A binder to this site on the DUF3553 domain-containing protein from Bacillota faces a mixed chemical problem. Leucine and valine side chains lie among aspartates, lysines and backbone polar groups on neighbouring strands and loops, so covering the greasy surface also risks cutting polar atoms off from water.

Target sequence: MLDHTEIKKGDRVRHRLFGKGTVTDTLSLGDDTVVTIEFDSGVTKKLCVVVSDLEYADDMPEQKNS

Starting antibody Fv: VH: QVQLVQSGAEVKKPGSSVKVSCKASGGIFSDQVLHWVRQAPGQGLEYLGYIFPFIDYTNYNEKFKGRVTITADKSTSTAYMELSSLRSEDTAVYYCARLTDFSDEPGGGYWGQGTMVTVSS VL: DVVMTQSPLSLPVTLGQPASISCRSSQSLLGSNGDTELYWFQQRPGQSPRRLIYKASNRDSGVPDRFSGSGSGTDFTLKISRVEAEDVGVYYCMQAAHGPLTFGQGTKLEIK

Predicted structure:
């Protein structure tokens, strides 16, 4: 289970809709953490860890095929 | 660069409500977490809560639960803080601020100019 | 709530001399990710606060080199290597490791 106080730059994460990505930045809110994620698709998003239902992906970033 | 501009001072009666606005410029408004903090005359800083406009997510200091409502209007890049059931103890300068952002982002670590709210009978 | 305790609350300093402000938290501010969620703000007379230091030791853009932050866990220090007249004001520490965010009482720095 992903803990918003443990997530850090470099962590591999998975989002149900956006797929896998790498955390590039964190911003603490006390009760949650906003993370900036560069998804393997090339899209970058900012998400709240607790609200966004993120999971650790424990993998290496995929190279962009297309 | 003007980053956070707040609405003007207000004088209110006990039991009424006040709504303070905070217009943000620079950066992408929806990506910015905005915090609200107050300071009673001659006193320290007291935390009220925050909003993350991207998902319209809010959280409040339990001390103010039921009295504070924080909202945002993404189309005008403006956040609002409403405090209800005002008492004389609520007399303070109210600030919006970007407290924990990195310094290399527009508006990071900056506070609005403050809005004096005076509650008197 | 995490209690943030500053000392001293009043700090008279001779111009050009160093100043040191202590901040102690009632709980560790160190995250398992290695980040320390401790922040320092300066409020000059009649002004809004501004941030000086983020995540314990990182100086914000435009903040003079004479300001530095240090510490870990529960004990933190803001240092000013040579106090200048423009440094007069109240200094606050703040934690963002635990909800709600909480501030120290403030340290009023004055030129004596």
């Amino acid at each position: 289970m992903l803990d918003h106080t443990e997530i850090k730059k470099g962590d591999r994460v998975r989002h149900r809709l956006f797929g896998k990505g790498t955390v590039t930045d964190t911003l603490s809110l006390g009760d949650d953490t906003v993370v900036t994620i560069e998804f393997d698709s090339g899209v970058t998003k900012k998400l709240c860890v607790v609200v966004s239902d993120l999971e650790y992906a424990d993998d290496m970033p995929e190279q962009k095929n297309s | 660069q003007v980053q956070l501009v707040q609405s003007g001072a207000e004088v209110k009666k006990p039991g009424s409500s006040v709504k303070v606005s905070c217009k943000a410029s620079g950066g992408i408004f929806s990506d910015q977490v905005l915090h609200w903090v107050r300071q009673a005359p001659g006193q320290g800083l007291e935390y009220l809560g925050y909003i993350f406009p991207f998902i319209d997510y809010t959280n409040y200091n339990e001390k103010f639960k039921g009295r504070v409502t924080i909202t945002a209007d993404k189309s005008t890049s403006t956040a609002y803080m409403e405090l209800s059931s005002l008492r004389s103890e609520d007399t303070a300068v109210y600030y919006c601020a970007r407290l924990t952002d990195f310094s290399d982002e527009p508006g990071g670590g900056y506070w609005g100019q403050g809005t004096m709210v005076t509650v008197s009978s | 709530d995490v209690v943030m305790t500053q000392s001293p609350l009043s700090l008279p300093v001779t111009l050009g001399q160093p100043a040191s402000i202590s901040c102690r938290s009632s709980q560790s501010l160190l995250g398992s990710n290695g980040d320390t969620e401790l922040y320092w703000f300066q409020q000059r007379p009649g002004q809004s606060p501004r941030r000086l230091i983020y995540k314990a030791s990182n100086r914000d853009s435009g903040v003079p080199d004479r300001f530095s932050g240090s510490g870990s866990g529960t004990d933190f220090t803001l240092k000013i290597s040579r106090v200048e007249a423009e440094d007069v004001g109240v200094y606050y520490c703040m934690q963002a490791a635990h909800g709600p965010l909480t501030f120290g009482q403030g340290t009023k720095l004055e030129i004596k």

All structures here are computer models, and every binding outcome is predicted from them rather than measured. The prefixes H: and L: mark the binder's heavy and light chains, numbered sequentially along each, while unprefixed residues belong to the target. Each variant is compared with the working design, the best one so far.

## Variant 1: H:V33→Y

Could you tell me whether H:V33→Y tends to improve or spoil binding?

Prediction: It tends to spoil it. In CDR-H1, the valine rests against the target's L27 and L29. With tyrosine, the complex cannot be modelled reliably, so the new contacts are unknown. The ring may be too large for this space, and valine stays.

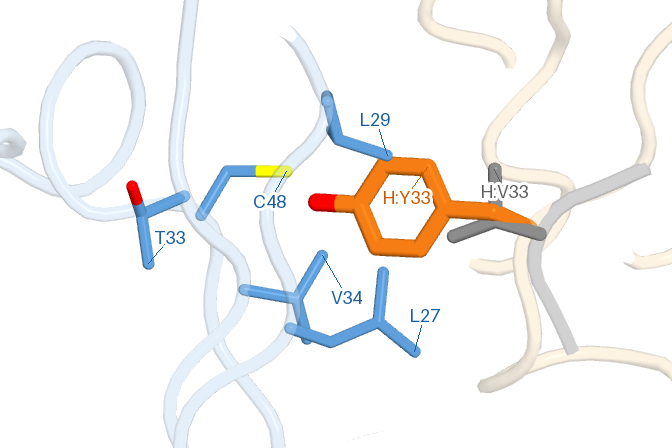
H:V33→Y laid onto the earlier design's pose, with the old side chain gray, the new one orange, and target L27, L29, T33, V34 and C48 blue. In every panel, a dashed line is a polar contact in that particular model; only those that persist from model to model count as bonds in the text.

## Variant 2: H:T100→V

Does H:T100→V leave binding intact?

Prediction: Yes, and it improves it. This CDR-H3 threonine hydrogen-bonds to the backbone of S28, whereas valine, similar in shape but nonpolar, lies against L27. Hydrophobic contact plausibly repays the lost bond. Elsewhere, H:Y57 gains a hydrogen bond to D32 and H:F102 reaches V34, while L:N33 loses its bond to the I7 backbone. The mutation joins the working design.

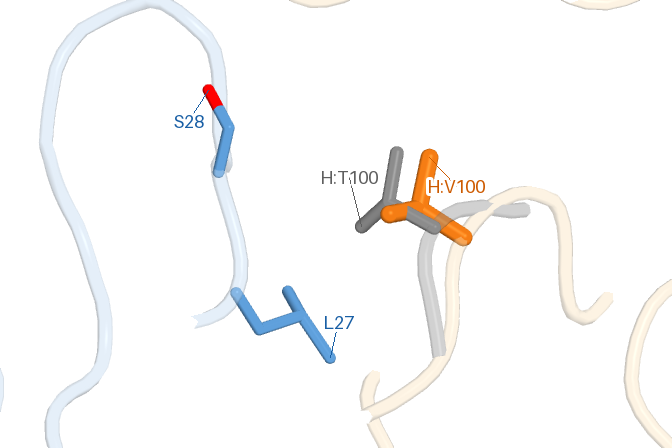
H:T100→V beside target L27 and S28.

## Variant 3: H:Y50→F

Would you tell me whether H:Y50→F loses or gains affinity relative to the working design?

Prediction: It loses affinity. The CDR-H2 tyrosine touches L29 and D31 and hydrogen-bonds to the latter. Phenylalanine, lacking the hydroxyl, keeps only L29, and H:N59 also lets go of D31. A new bond from the L:G99 backbone to D31 apparently does not compensate. Tyrosine is retained.

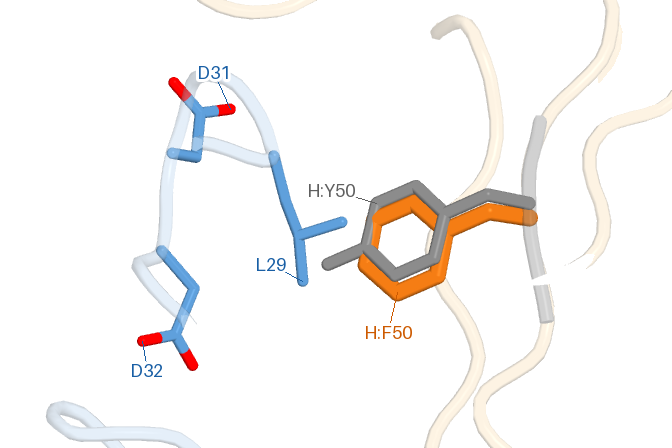
H:Y50→F with target L29, D31 and D32.

## Variant 4: L:G31→K

Evaluate L:G31→K: better binder, worse binder, or equivalent?

Prediction: Better binder. Glycine in CDR-L1 hardly reaches T5, but the long lysine side chain settles against it. Nearby L:N33 exchanges its contacts with K8, K9 and T26 for a backbone hydrogen bond with T5 and contact with E6, and H:D31 meets K46. The gain may reflect both the added packing and a reseated loop. Lysine is carried forward.

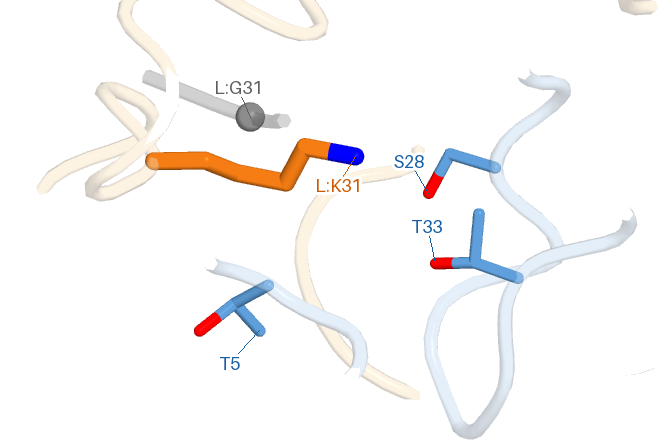
L:G31→K with target T5, S28 and T33.

## Variant 5: H:S103→F

Does H:S103→F weaken the interaction with the target?

Prediction: Yes, it weakens it. This CDR-H3 serine hydrogen-bonds to D25 through both its backbone and its side chain. Phenylalanine finds no lasting contact, and L:S32 loses a backbone bond with T5. A small hydrogen-bond donor probably suits the carboxylate better than a bulky ring does, and serine remains.

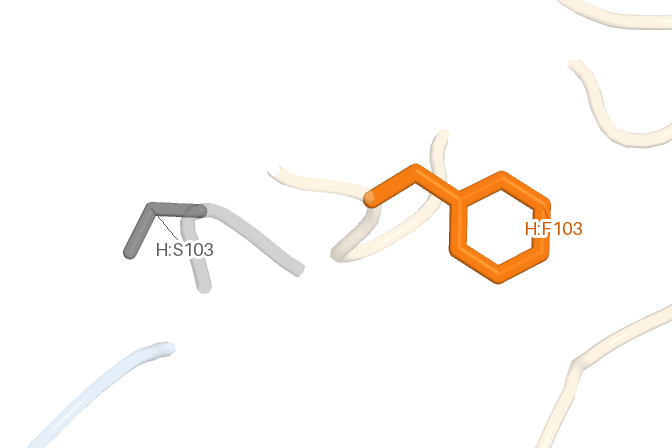
H:S103→F, with the old binder laid onto the new pose and no target residue close enough to draw.

## Variant 6: L:E37→Y

Is binding preserved, improved, or reduced following L:E37→Y?

Prediction: Greatly reduced. Both side chains contact S28 from CDR-L1. With tyrosine, L:K31 gains a hydrogen bond to S28, while L:N33 loses its hold on T5 and E6. The larger ring or the missing charge may disturb the loop, though the contacts do not explain so large a drop. Glutamate is kept.

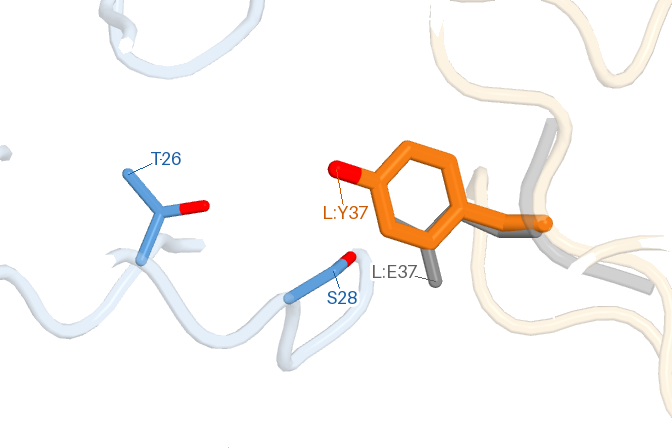
L:E37→Y beside target T26 and S28.

## Variant 7: H:Y50→I

Could you say whether H:Y50→I tends to improve or spoil binding?

Prediction: It tends to spoil it. Isoleucine maintains the contact with L29 but gives up tyrosine's packing and hydrogen bond with D31. H:Y57 moves from D32 to L29, and H:D31 leaves K46. Although the L:G99 backbone picks up target D31, the rearranged CDR-H2 seems a poorer fit to this acidic stretch. The working design is unchanged.

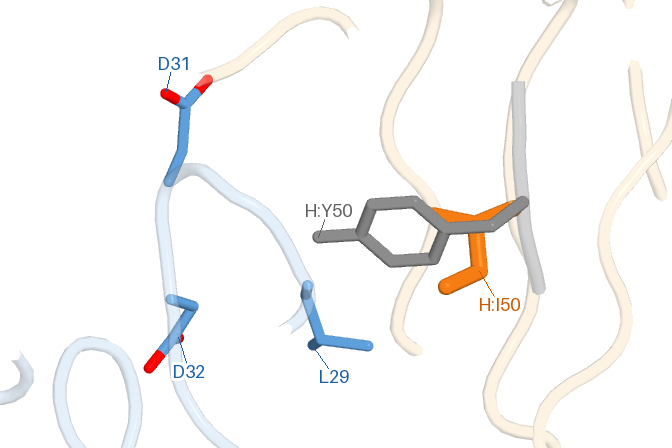
H:Y50→I with target L29, D31 and D32.

## Variant 8: H:I55→Q

Does H:I55→Q leave binding intact?

Prediction: Yes, and it improves it. Isoleucine in CDR-H2 simply leans on C48. Glutamine lies against L47 and hydrogen-bonds to both S52 and the C48 backbone. Its amide appears to satisfy polar groups that a hydrocarbon cannot, outweighing the loss of the bond between H:Y57 and D32. Glutamine enters the working design.

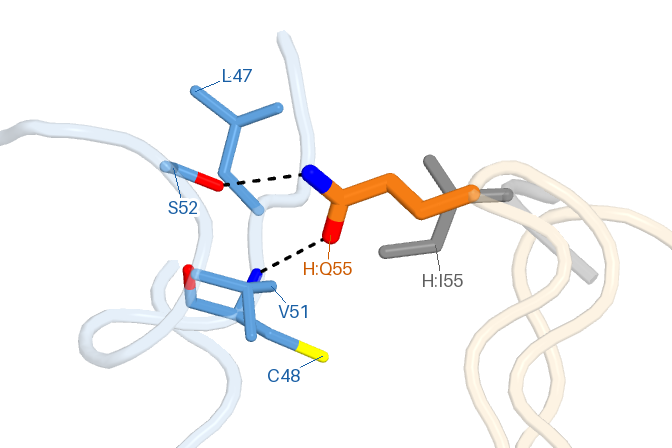
H:I55→Q among target L47, C48, V51 and S52.

## Variant 9: H:D104→S

Would you say that H:D104→S loses or gains affinity?

Prediction: Neither gain nor loss. The CDR-H3 aspartate bonds to D25 through its backbone while bringing two negative charges together. Serine keeps that bond, removes the repulsion and adds a side-chain bond, and H:F54 reaches L47. However, H:S103 loses its own side-chain bond to D25, so one donor may merely replace another. Aspartate stays.

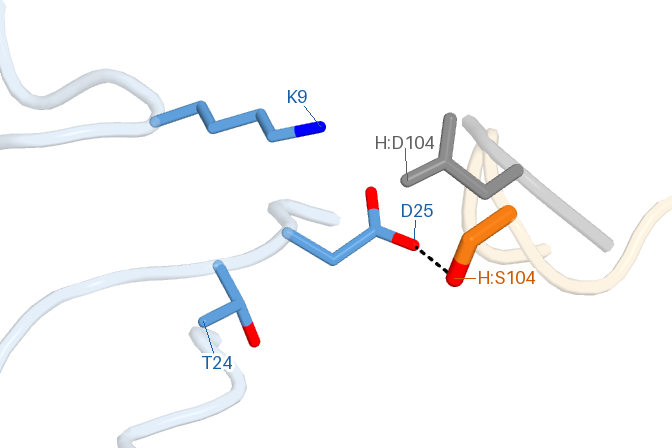
H:D104→S with target K9, T24 and D25.

## Variant 10: L:G99→Y

Evaluate L:G99→Y: better binder, worse binder, or equivalent?

Prediction: Equivalent. Glycine in CDR-L3 only grazes G30 and D31, while tyrosine presses against both, and H:V33 gains contact with L27. In exchange, L:A96 loses its backbone bond with G30 and H:Y57 leaves D32. The gains and losses plausibly cancel, and the mutation is not adopted.

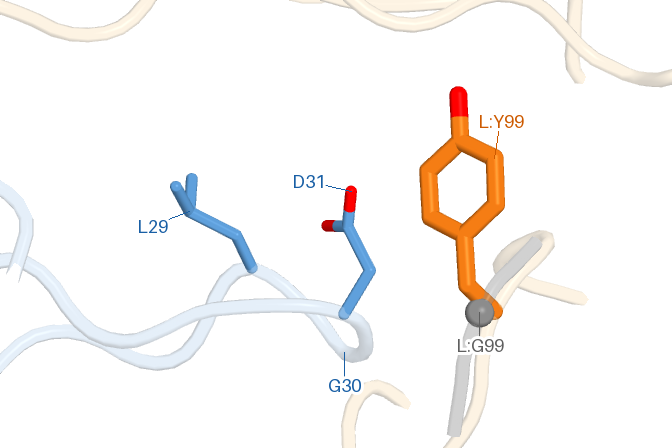
L:G99→Y beside target L29, G30 and D31.

## Variant 11: H:V100→P

Does H:V100→P weaken the interaction?

Prediction: No, it is essentially unaffected. Proline sits against L27 as valine does, with no other contacts changing. This supports the idea that a compact nonpolar side chain is what matters at this point in CDR-H3. The working design keeps valine.

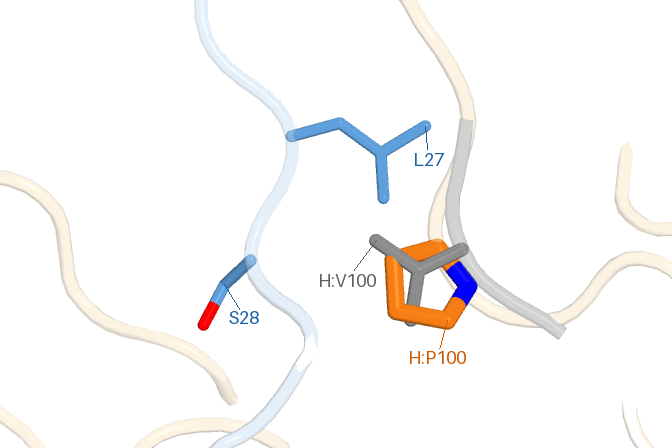
H:V100→P beside target L27 and S28.

## Variant 12: H:Y50→I

With H:Q55 now in place, is binding preserved, improved, or reduced following H:Y50→I?

Prediction: Reduced. Isoleucine again holds L29 and loses D31. This time H:N59 also parts from D31, and L:A96 loses its backbone bond with G30. Extra nonpolar contacts from H:V33, H:F54 and H:Y57 apparently cannot make up for the looser grip on this target loop. Tyrosine stays.

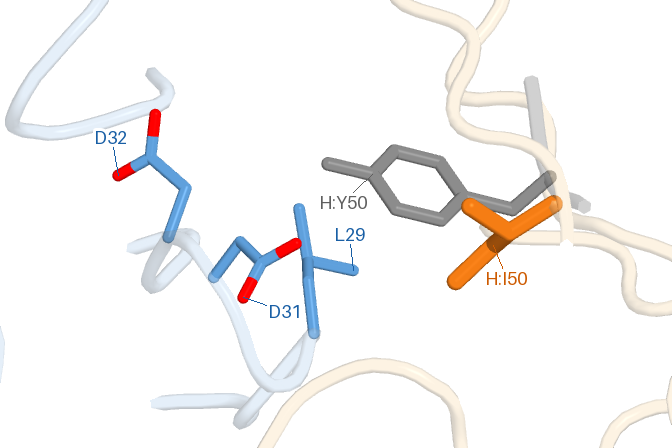
H:Y50→I near target L29, D31 and D32.

## Variant 13: L:H98→N

Can you tell me whether L:H98→N tends to improve or spoil binding?

Prediction: It seems to do neither. Histidine and asparagine alike only brush G30, which suggests that this CDR-L3 side chain contributes little. H:Y57 regains its hydrogen bond to D32 without evident benefit, and histidine is retained.

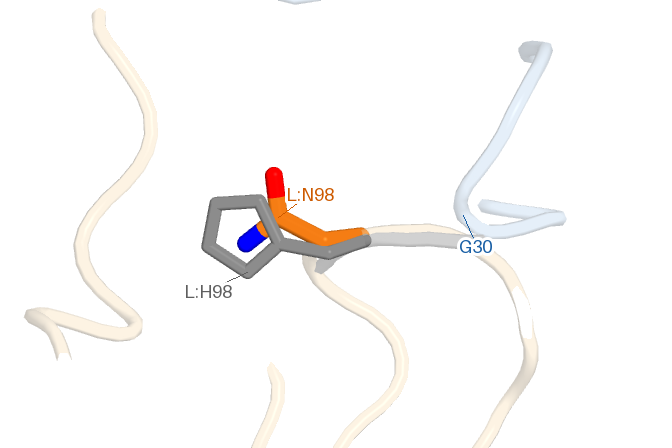
L:H98→N near target G30.

## Variant 14: H:F102→Q

Does H:F102→Q leave binding intact?

Prediction: Yes, essentially untouched. The CDR-H3 phenylalanine spans D25, T26, L27, V34 and K46, whereas glutamine merely skims D25 and T26. H:S103 and H:D104 lose their bonds to D25, and H:E105 brings a like charge near it. H:D101 does reach L27 and H:Y57 bonds to D32, but the contacts do not explain why so much loss is tolerated. Phenylalanine remains.

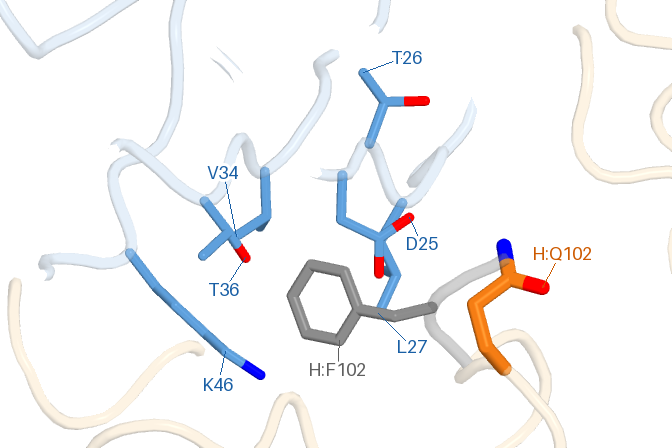
H:F102→Q with target D25, T26, L27, V34, T36 and K46.

## Variant 15: H:Y50→L

Would you tell me whether H:Y50→L loses or gains affinity?

Prediction: Neither gain nor loss. Like phenylalanine and isoleucine, leucine keeps L29 and forfeits D31, so tyrosine's hydrogen bond appears dispensable. H:V33, H:Q55 and H:Y57 gain contacts with L27, C48 and L29, respectively, while others along G30 to D32 are lost. Leucine's shape may fit better than the other replacements, but the contacts do not clearly separate them. Tyrosine is kept.

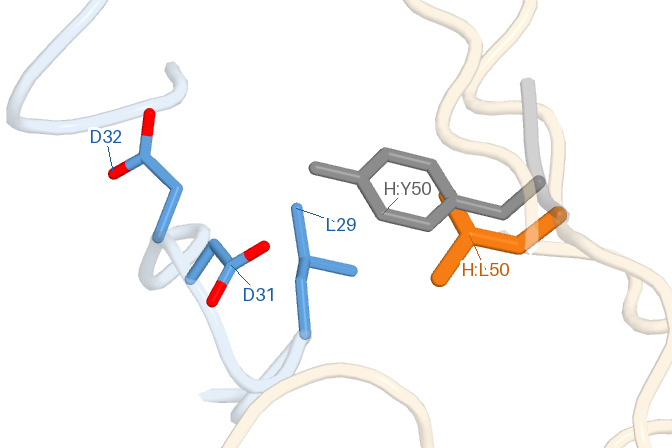
H:Y50→L with target L29, D31 and D32.

## Variant 16: L:S32→N

Evaluate L:S32→N: better binder, worse binder, or equivalent?

Prediction: Equivalent. Both residues touch E6 from CDR-L1, and asparagine adds a backbone-to-backbone hydrogen bond with T5. On a target loop, such a bond may be worth little more than the bonds to water it replaces. Serine stays.

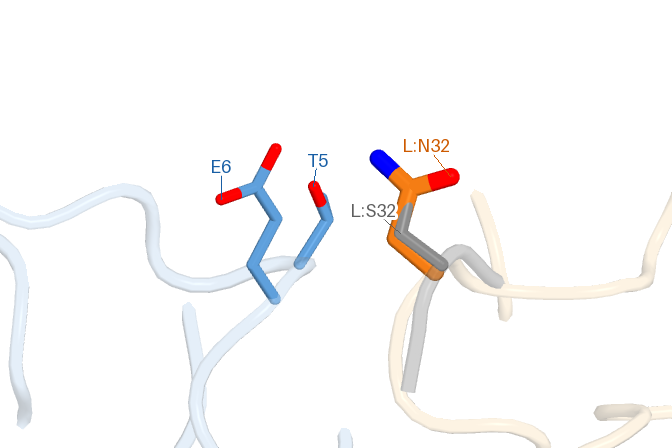
L:S32→N beside target T5 and E6.

## The resulting design

The best design overall carries H:I55→Q/H:T100→V/L:G31→K and is predicted to bind far better than the start.

Final sequence: VH: QVQLVQSGAEVKKPGSSVKVSCKASGGIFSDQVLHWVRQAPGQGLEYLGYIFPFQDYTNYNEKFKGRVTITADKSTSTAYMELSSLRSEDTAVYYCARLVDFSDEPGGGYWGQGTMVTVSS VL: DVVMTQSPLSLPVTLGQPASISCRSSQSLLKSNGDTELYWFQQRPGQSPRRLIYKASNRDSGVPDRFSGSGSGTDFTLKISRVEAEDVGVYYCMQAAHGPLTFGQGTKLEIK

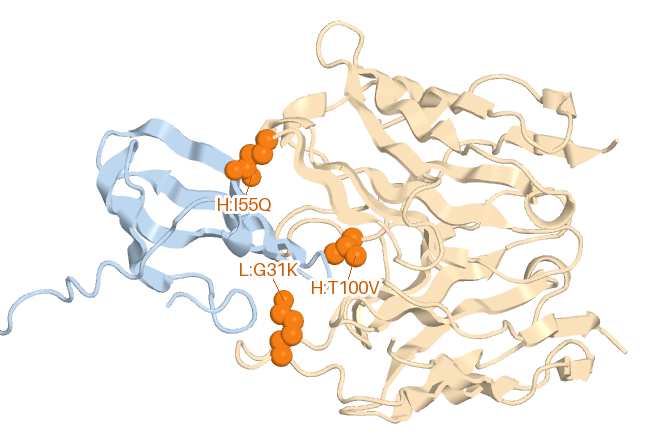
The whole final complex, with the target pale blue, the binder pale orange, and the side chains that differ from the start as orange spheres.

## What this target wants

The predictions favor compact nonpolar side chains against the target's leucines: valine at H:33 for L29, and valine or proline at H:100 for L27. Tyrosine at H:50 links L29 to D31, with H:N59 also bonding to that aspartate, although leucine at H:50 does about as well. H:F52 and H:Y57 cover the patch around V34, C48 and V51, but their importance is untested.

Around this centre, the models favor side chains that reach polar partners: glutamine at H:55 for S52 and the C48 backbone, serine at H:103 for D25, lysine at L:31 against T5, and glutamate at L:37 beside S28. The replacements tried at H:102, H:104, L:32, L:98 and L:99 make little predicted difference, so added contacts alone are a poor guide.

The predictions argue against phenylalanine or isoleucine at H:50, and against the bulky aromatic rings tried at H:33, H:103 and, above all, L:37.